The target is a phosphotyrosine protein phosphatase I domain-containing protein from Anaerobacillus.

Target sequence: MERFLFVCTGNTCRSPLAEALLKHKRPDLQVKSAGVSALPGMNVSEGSLNVLGEKGIPFEHLSNQVNEQLMKWADIVLTLTVSHKRLLVKQFPFFVDKIFTLKEYAFKEDVDKIQSLLQHHYAELEIKQAKFLGENKEKIEELNKANDDESKSQLNALTQNLQQLLNEDRKAIEEAEKQILNLDISDPFGGSFEIYRNTAKEIEEAIDHMLKKI

Starting minibinder sequence: SSQRKRVLKEVEELALEAYNNLLSEEKDYYLEKFRRELGEIIYDNNVEKADKKVFKLMKKMFAIRQWAVAGDIHGLIAKFREVLKDIKKLQKEK

Here is the predicted structure of the unmutated complex.
């Protein structure tokens, strides 16, 4: 795996910073960056250049719009956010197997654990619901046919029993989905130099973790 | 077994129906039908106790819901293709 493409929105803040950091750490790799909504030819943001300057990393780059040629060129495409990933998958569905967020790819073992937990609880939730509805199928049909106040009251009680049965799995799913949403690199645009430095730290930590695996 | 063959045929037809409608205006209807009828098949045939390999496959089919909830149409397409391939593999086993 030799060719890396970083993708953000405009290709002026986060993805050029990721490109420069990876090139510096592994000059043997081929690294490019692009944006999903880039104006071609824009300079790297002052904040990103200043952070690179603190690290002693000279870098020149002009923004590029992501295109099919870049997607073909890359062995792997690393987006800075989940939203970028979703846009790329929509635009370039043929390349779905090589599109990841940087953090998702870098922390794959942790992400795989969360995905396995989601798979388990979604399966448990659906199996519990199928069993409950199967055991109560005839009663539910009779109550729906009768459609009087007592039948409605009994249907409400069954619904609440089902919701209580599923509650543990629903809570586990909700918590796991919150953890997956924390796979974004923060956007420094419009922020102070310290905010740019914090974004660079997020990127560098993910890159360092990724490089231990490749 | 004759039950394995019948169940695998039913879940294959159900998965194909949902898959073929993922890009249609009726996507949500067929995804809900898929979920509901998959539940009927697993309960009616006592699959958990009767056939562990088919049960493991059907758990994977239920897990497809996480991609529907996420609104990830390309993930849905990929997961249905994977499951359909897995069904074919089990149909070829003795």
């Amino acid at each position: 795996m030799e060719r890396f493409l970083f993708v953000c929105t405009g290709n002026t803040c986060r993805s050029p910073l990721a490109e420069a950091l990876l090139k510096h750490k592994r000059p043997d790799l081929q690294v490019k960056s692009a944006g999903v909504s880039a104006l071609p030819g824009m300079n790297v943001s002052e904040g990103s250049l200043n952070v690179l300057g603190e690290k002693g990393i000279p870098f020149e780059h002009l923004s590029n719009q992501v295109n099919e040629q870049l997607m073909k060129w890359a062995d792997i495409v690393l987006t800075l956010t989940v939203s970028h990933k979703r846009l790329l998958v929509k635009q370039f569905p043929f390349f779905v197997d090589k599109i990841f967020t940087l953090k998702e790819y870098a922390f794959k073992e942790d992400v795989d654990k969360i995905q396995s937990l989601l798979q388990h609880h979604y399966a448990e939730l659906e199996i519990k619901q199928a069993k409950f509805l199967g055991e109560n199928k005839e009663k539910i049909e009779e109550l729906n046919k009768a459609n009087d106040d007592e039948s409605k009251s009994q249907l409400n009680a069954l619904t609440q029993n089902l919701q209580q049965l599923l509650n543990e799995d629903r809570k586990a799913i909700e918590e796991a989905e919150k953890q997956i949403l924390n796979l974004d690199i923060s956007d420094p645009f419009g922020g102070s130099f310290e905010i740019y430095r914090n974004t660079a730290k997020e990127i560098e930590e993910a890159i360092d973790h990724m490089l231990k695996k490749i | 077994s004759s039950q394995r063959k019948r169940v695998l045929k039913e879940v294959e037809e159900l998965a194909l129906e949902a898959y073929n409608n993922l890009l249609s205006e009726e996507k949500d209807y067929y995804l809900e039908k898929f979920r509901r009828e998959l539940g009927e098949i697993i309960y009616d045939n006592n699959v958990e106790k009767a056939d562990k390999k088919v049960f493991k496959l059907m758990k994977k089919m239920f897990a497809i819901r996480q991609w529907a909830v996420a609104g990830d149409i390309h993930g849905l397409i990929a997961k249905f293709r994977e499951v359909l391939k897995d069904i074919k593999k089990l149909q070829k086993e003795k």

All structures and binding outcomes here are computed predictions, not measurements.

## Variant 1: F55M

The predicted verdict on F55M is strongly destabilizing for binding. In the parent sequence, F55 on binder helix 3 rests against target I127, but with methionine no reliable bound arrangement emerges. A flexible chain may be a poor replacement for the broad, rigid ring, so F55 stays.

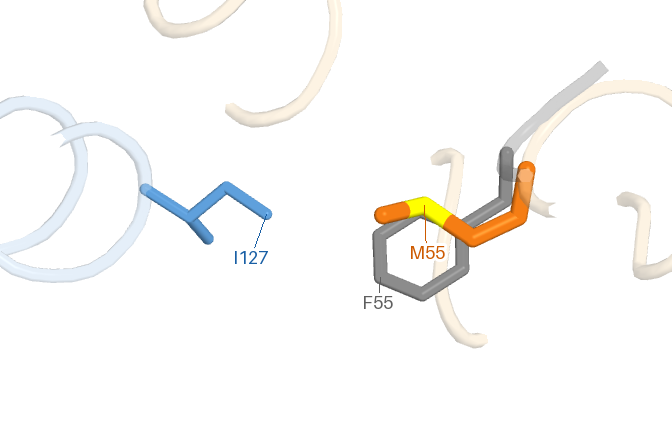
F55M beside target I127, with the old side chain in gray, the new one in orange and the target in blue. Only one of the repeated predictions is pictured each time, with dashes for its possible hydrogen bonds; the text goes by what most predictions agree on, which may be fewer bonds.

## Variant 2: F62W

F62W is a large predicted loss for binding. F62, also on helix 3, nestles against target A123, E126 and I127. The tryptophan variant cannot be placed on the target with confidence, perhaps because its larger ring does not fit this patch, and it is dropped.

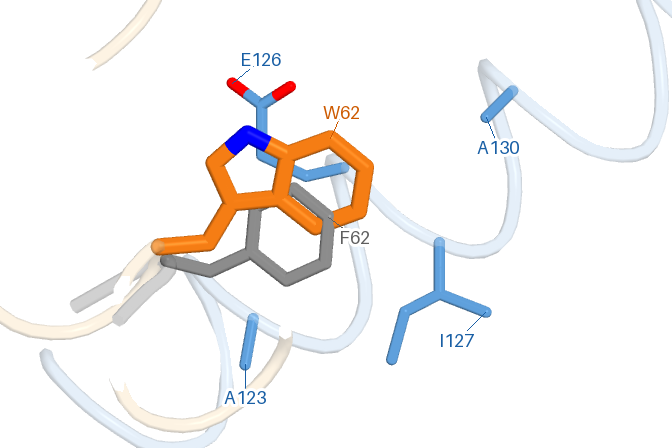
F62W with target A123, E126, I127 and A130.

## Variant 3: R35K

Relative to the parent sequence, R35K is expected to make a poorer binder. R35 on helix 2 lies against target E126 and forms a salt bridge with it. Lysine keeps the charge, yet the modelled complex becomes uncertain, suggesting that charge alone is not what suits this position. R35 remains.

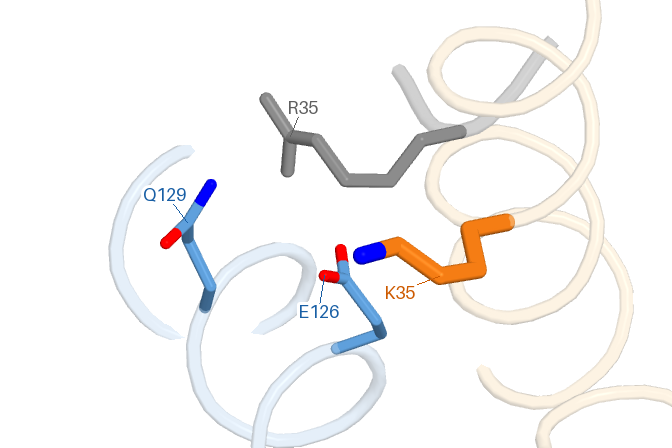
R35K near target E126 and Q129.

## Variant 4: F62N

For F62N, the computed verdict is strongly destabilizing for binding. A small polar amide replaces the ring that covers target A123, E126 and I127, and no dependable binding mode is found. Together with the tryptophan result, this suggests that both size and nonpolar character matter. F62 is retained.

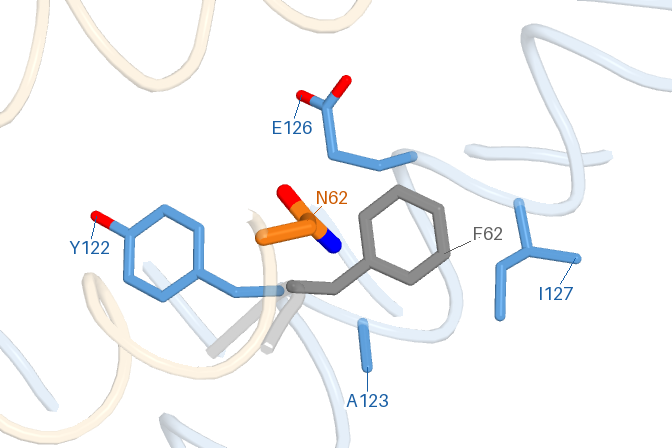
F62N with target Y122, A123, E126 and I127.

## Variant 5: H74A

H74A is a large predicted gain for binding. H74 on helix 4 presses against target V89, whereas alanine only grazes K85, V89 and V96. Elsewhere, binder L23 now meets target P93, and binder D72 forms a salt bridge with target K85, though it also nears the like-charged E104. Removing bulk probably lets the surrounding surfaces settle together. H74A joins the parent sequence.

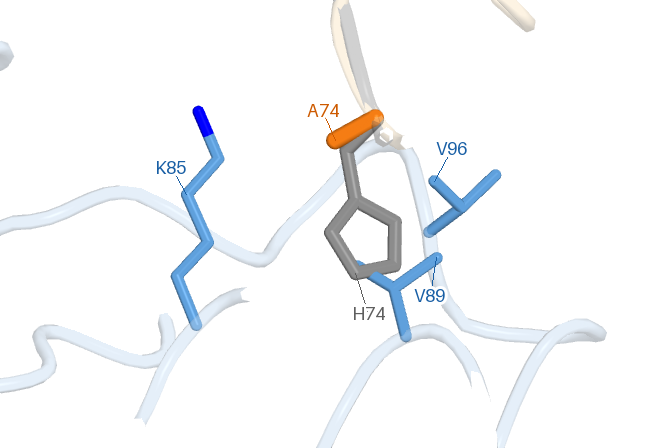
H74A with target K85, V89 and V96, the old binder overlaid on the new pose.

## Variant 6: A63V

Compared with the new parent sequence, A63V gives a much poorer predicted binder. Either residue at this helix 3 position contacts target Q119. Other contacts rearrange: binder I42 gains target I127, for example, while binder K59 loses it and binder L23 leaves target P93. The branched valine may crowd a close approach between helices, and A63 stays.

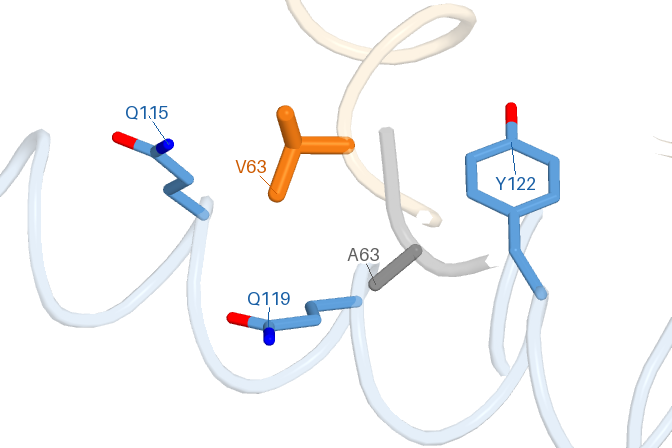
A63V with target Q115, Q119 and Y122.

## Variant 7: R81F

R81F is modelled as strongly destabilizing for binding. R81 on helix 4 forms a salt bridge with target D97, while phenylalanine finds no consistent partner. The binder shifts, making new contacts along the target helix but losing others, including that of its L23 with target P93. The charge pair plausibly holds helix 4 in register, and R81 is kept.

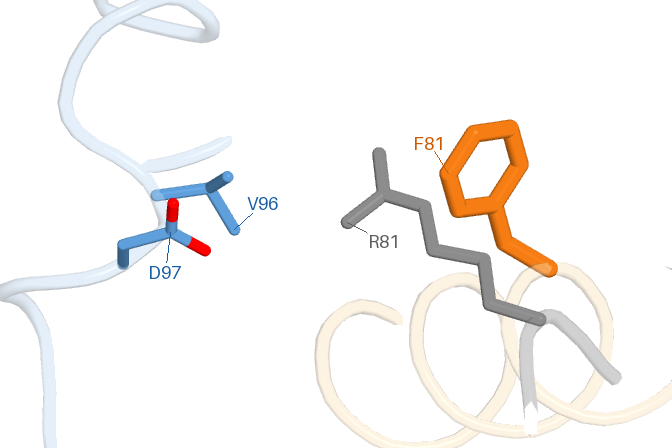
R81F near target V96 and D97.

## Variant 8: F62M

F62M is a predicted loss for binding. Methionine still lies against target A123 and E126 but gives up phenylalanine's contact with I127. Its nonpolar chain seems to do part of the ring's job, consistent with a site that selects for shape as well as hydrophobicity. The parent sequence is unchanged.

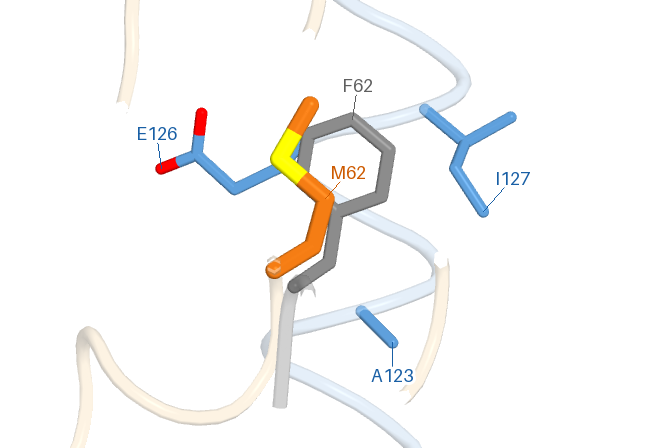
F62M with target A123, E126 and I127.

## Variant 9: R35M

R35M yields a binder predicted to be about equivalent to the parent sequence. Methionine only brushes target E126 and cannot form arginine's salt bridge, and binder I73 loses contact with target K90. The bridge therefore appears dispensable, although the contacts do not explain why methionine is tolerated when lysine is not. R35M is not adopted.

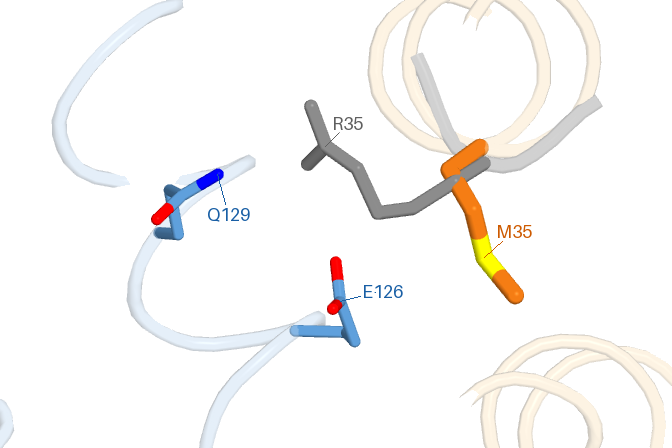
R35M near target E126 and Q129.

## Variant 10: A78K

The computed verdict on A78K is strongly stabilizing for binding. A78 on helix 4 makes no lasting contact, while lysine reaches target V96. Binder W67 also moves its packing from target Q119 to Q115. No new salt bridge appears, so the benefit may come from lysine's long hydrocarbon stem covering the valine. A78K is carried forward.

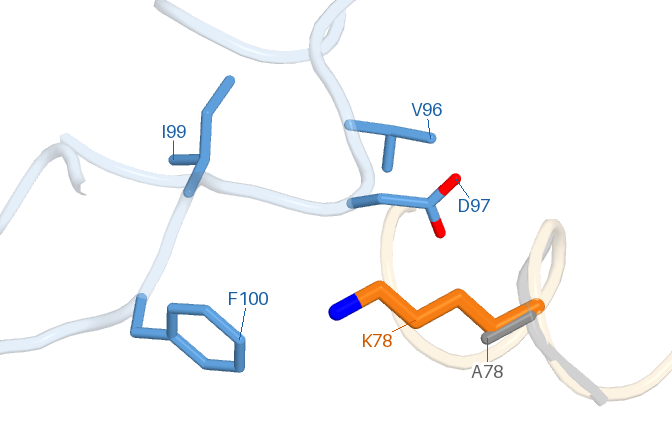
A78K with target V96, D97, I99 and F100.

## Variant 11: Q66Y

Q66Y is a predicted gain for binding. Q66 on helix 3 touches target L118 and Y122, and tyrosine keeps both while extending to Q115 and Q119. Binder W67 also packs against target Q119 and hydrogen-bonds to it. The broad ring likely covers this helical face better, outweighing the loss of binder Y43's contact with target K131 and binder D72's salt bridge to target K85. Q66Y enters the parent sequence.

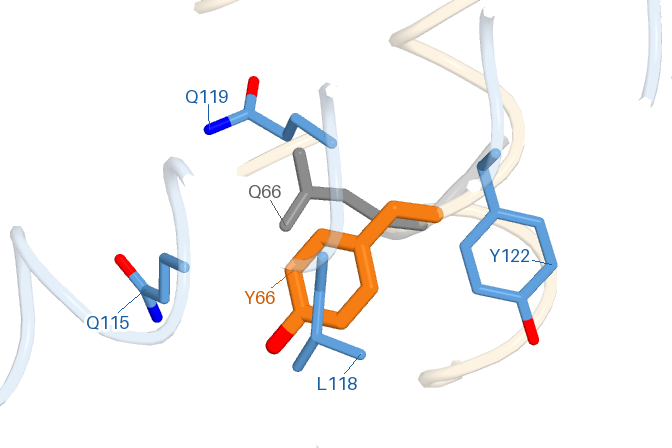
Q66Y with target Q115, L118, Q119 and Y122.

## Variant 12: G39S

Relative to the parent sequence, G39S is expected to bind about equally well. G39 on helix 2 skims target A130, and serine makes fuller contact with it. There seems to be room for a small side chain but little reward for adding one, so G39 remains.

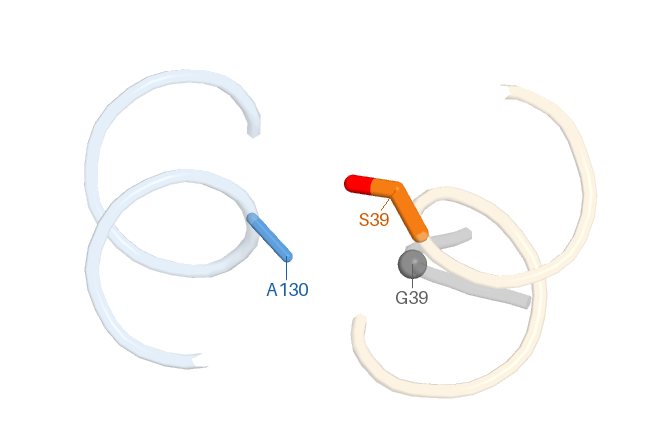
G39S beside target A130.

## Variant 13: Y43R

For Y43R, the predicted verdict is roughly neutral for binding. Y43 on helix 2 lies over target G134 and E135, whereas arginine runs along A130, L133 and G134. Binder E48 also gains a salt bridge to target K131. One set of contacts apparently trades evenly for another, and Y43 stays.

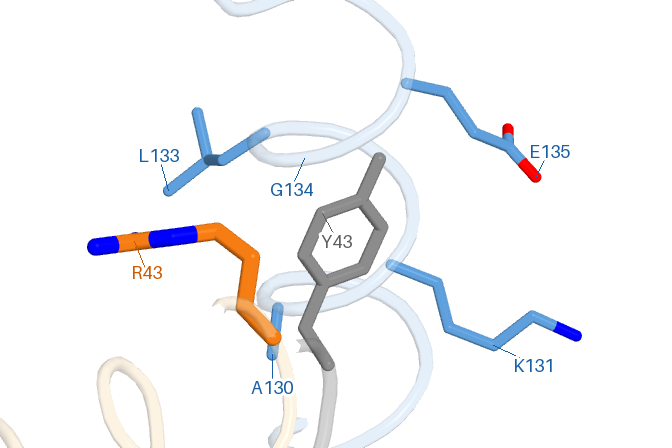
Y43R with target A130, K131, L133, G134 and E135.

## Variant 14: A74R

A74R is a computed loss for binding. In the parent sequence, A74 sits against target V89. Arginine instead contacts target K85, V96 and F100 and hydrogen-bonds to the backbone of V96, D97 and I99. Binder D72 regains its bridge to target K85 but again approaches E104, and binder K78 loses target V96. As with histidine, bulk here seems to cost neighboring residues their contacts, even when the side chain makes its own. A74 is retained.

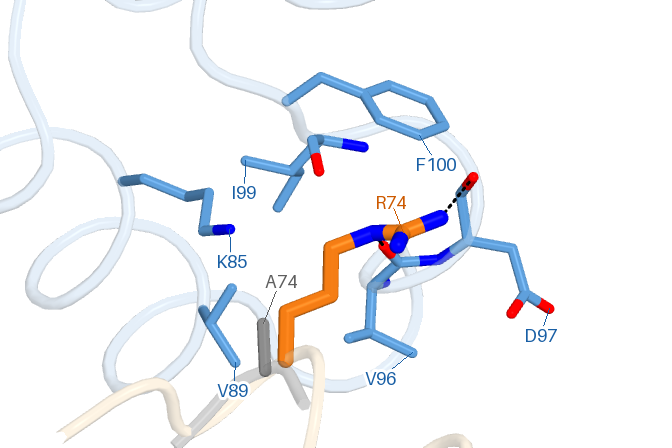
A74R with target K85, V89, V96, D97, I99 and F100.

## Variant 15: K79N

K79N leaves predicted binding about level with the parent sequence. Lysine and asparagine at this helix 4 position both make only glancing contact with target Q119, which suggests that the site contributes little. The substitution is not kept.

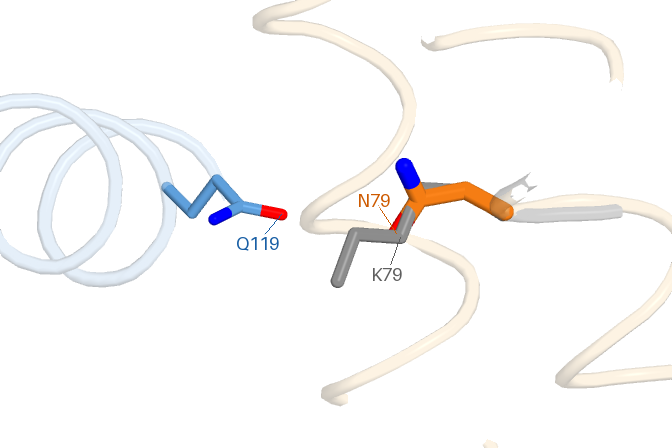
K79N near target Q119.

## The resulting design

The best design overall carries Q66Y+H74A+A78K and is predicted to bind far better than the starting minibinder.

Final sequence: SSQRKRVLKEVEELALEAYNNLLSEEKDYYLEKFRRELGEIIYDNNVEKADKKVFKLMKKMFAIRYWAVAGDIAGLIKKFREVLKDIKKLQKEK

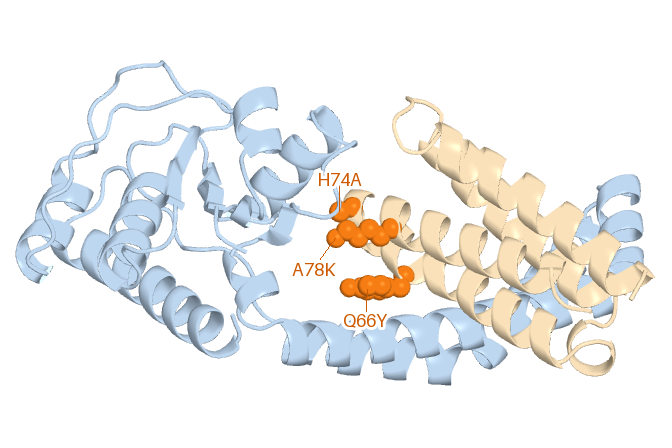
The whole final complex, with the target in pale blue, the binder in pale orange and the side chains that differ from the start as orange spheres.

## What the predictions favor

Along the target helix spanning Q115 to E135, the predictions favor aromatic side chains on binder helix 3: phenylalanine at 55 and 62 against target I127, and tyrosine at 66 across target Q115, L118, Q119 and Y122. Binder W67 hydrogen-bonds to target Q119, and binder K59 and R65 pair with target E124 and E126 respectively, though no variant tests these positions.

On helix 4, the preference is for a small residue at 74 beside target V89, a long lysine at 78 reaching target V96, and arginine at 81 pairing with target D97. Binder positions 39, 43 and 79 tolerate the substitutions tried without benefit, and 35 accepts methionine but not lysine.

For predicted binding, the changes to avoid are replacing either interface phenylalanine, adding bulk at 63 or 74, and trading the charge at 81 for a hydrophobic ring.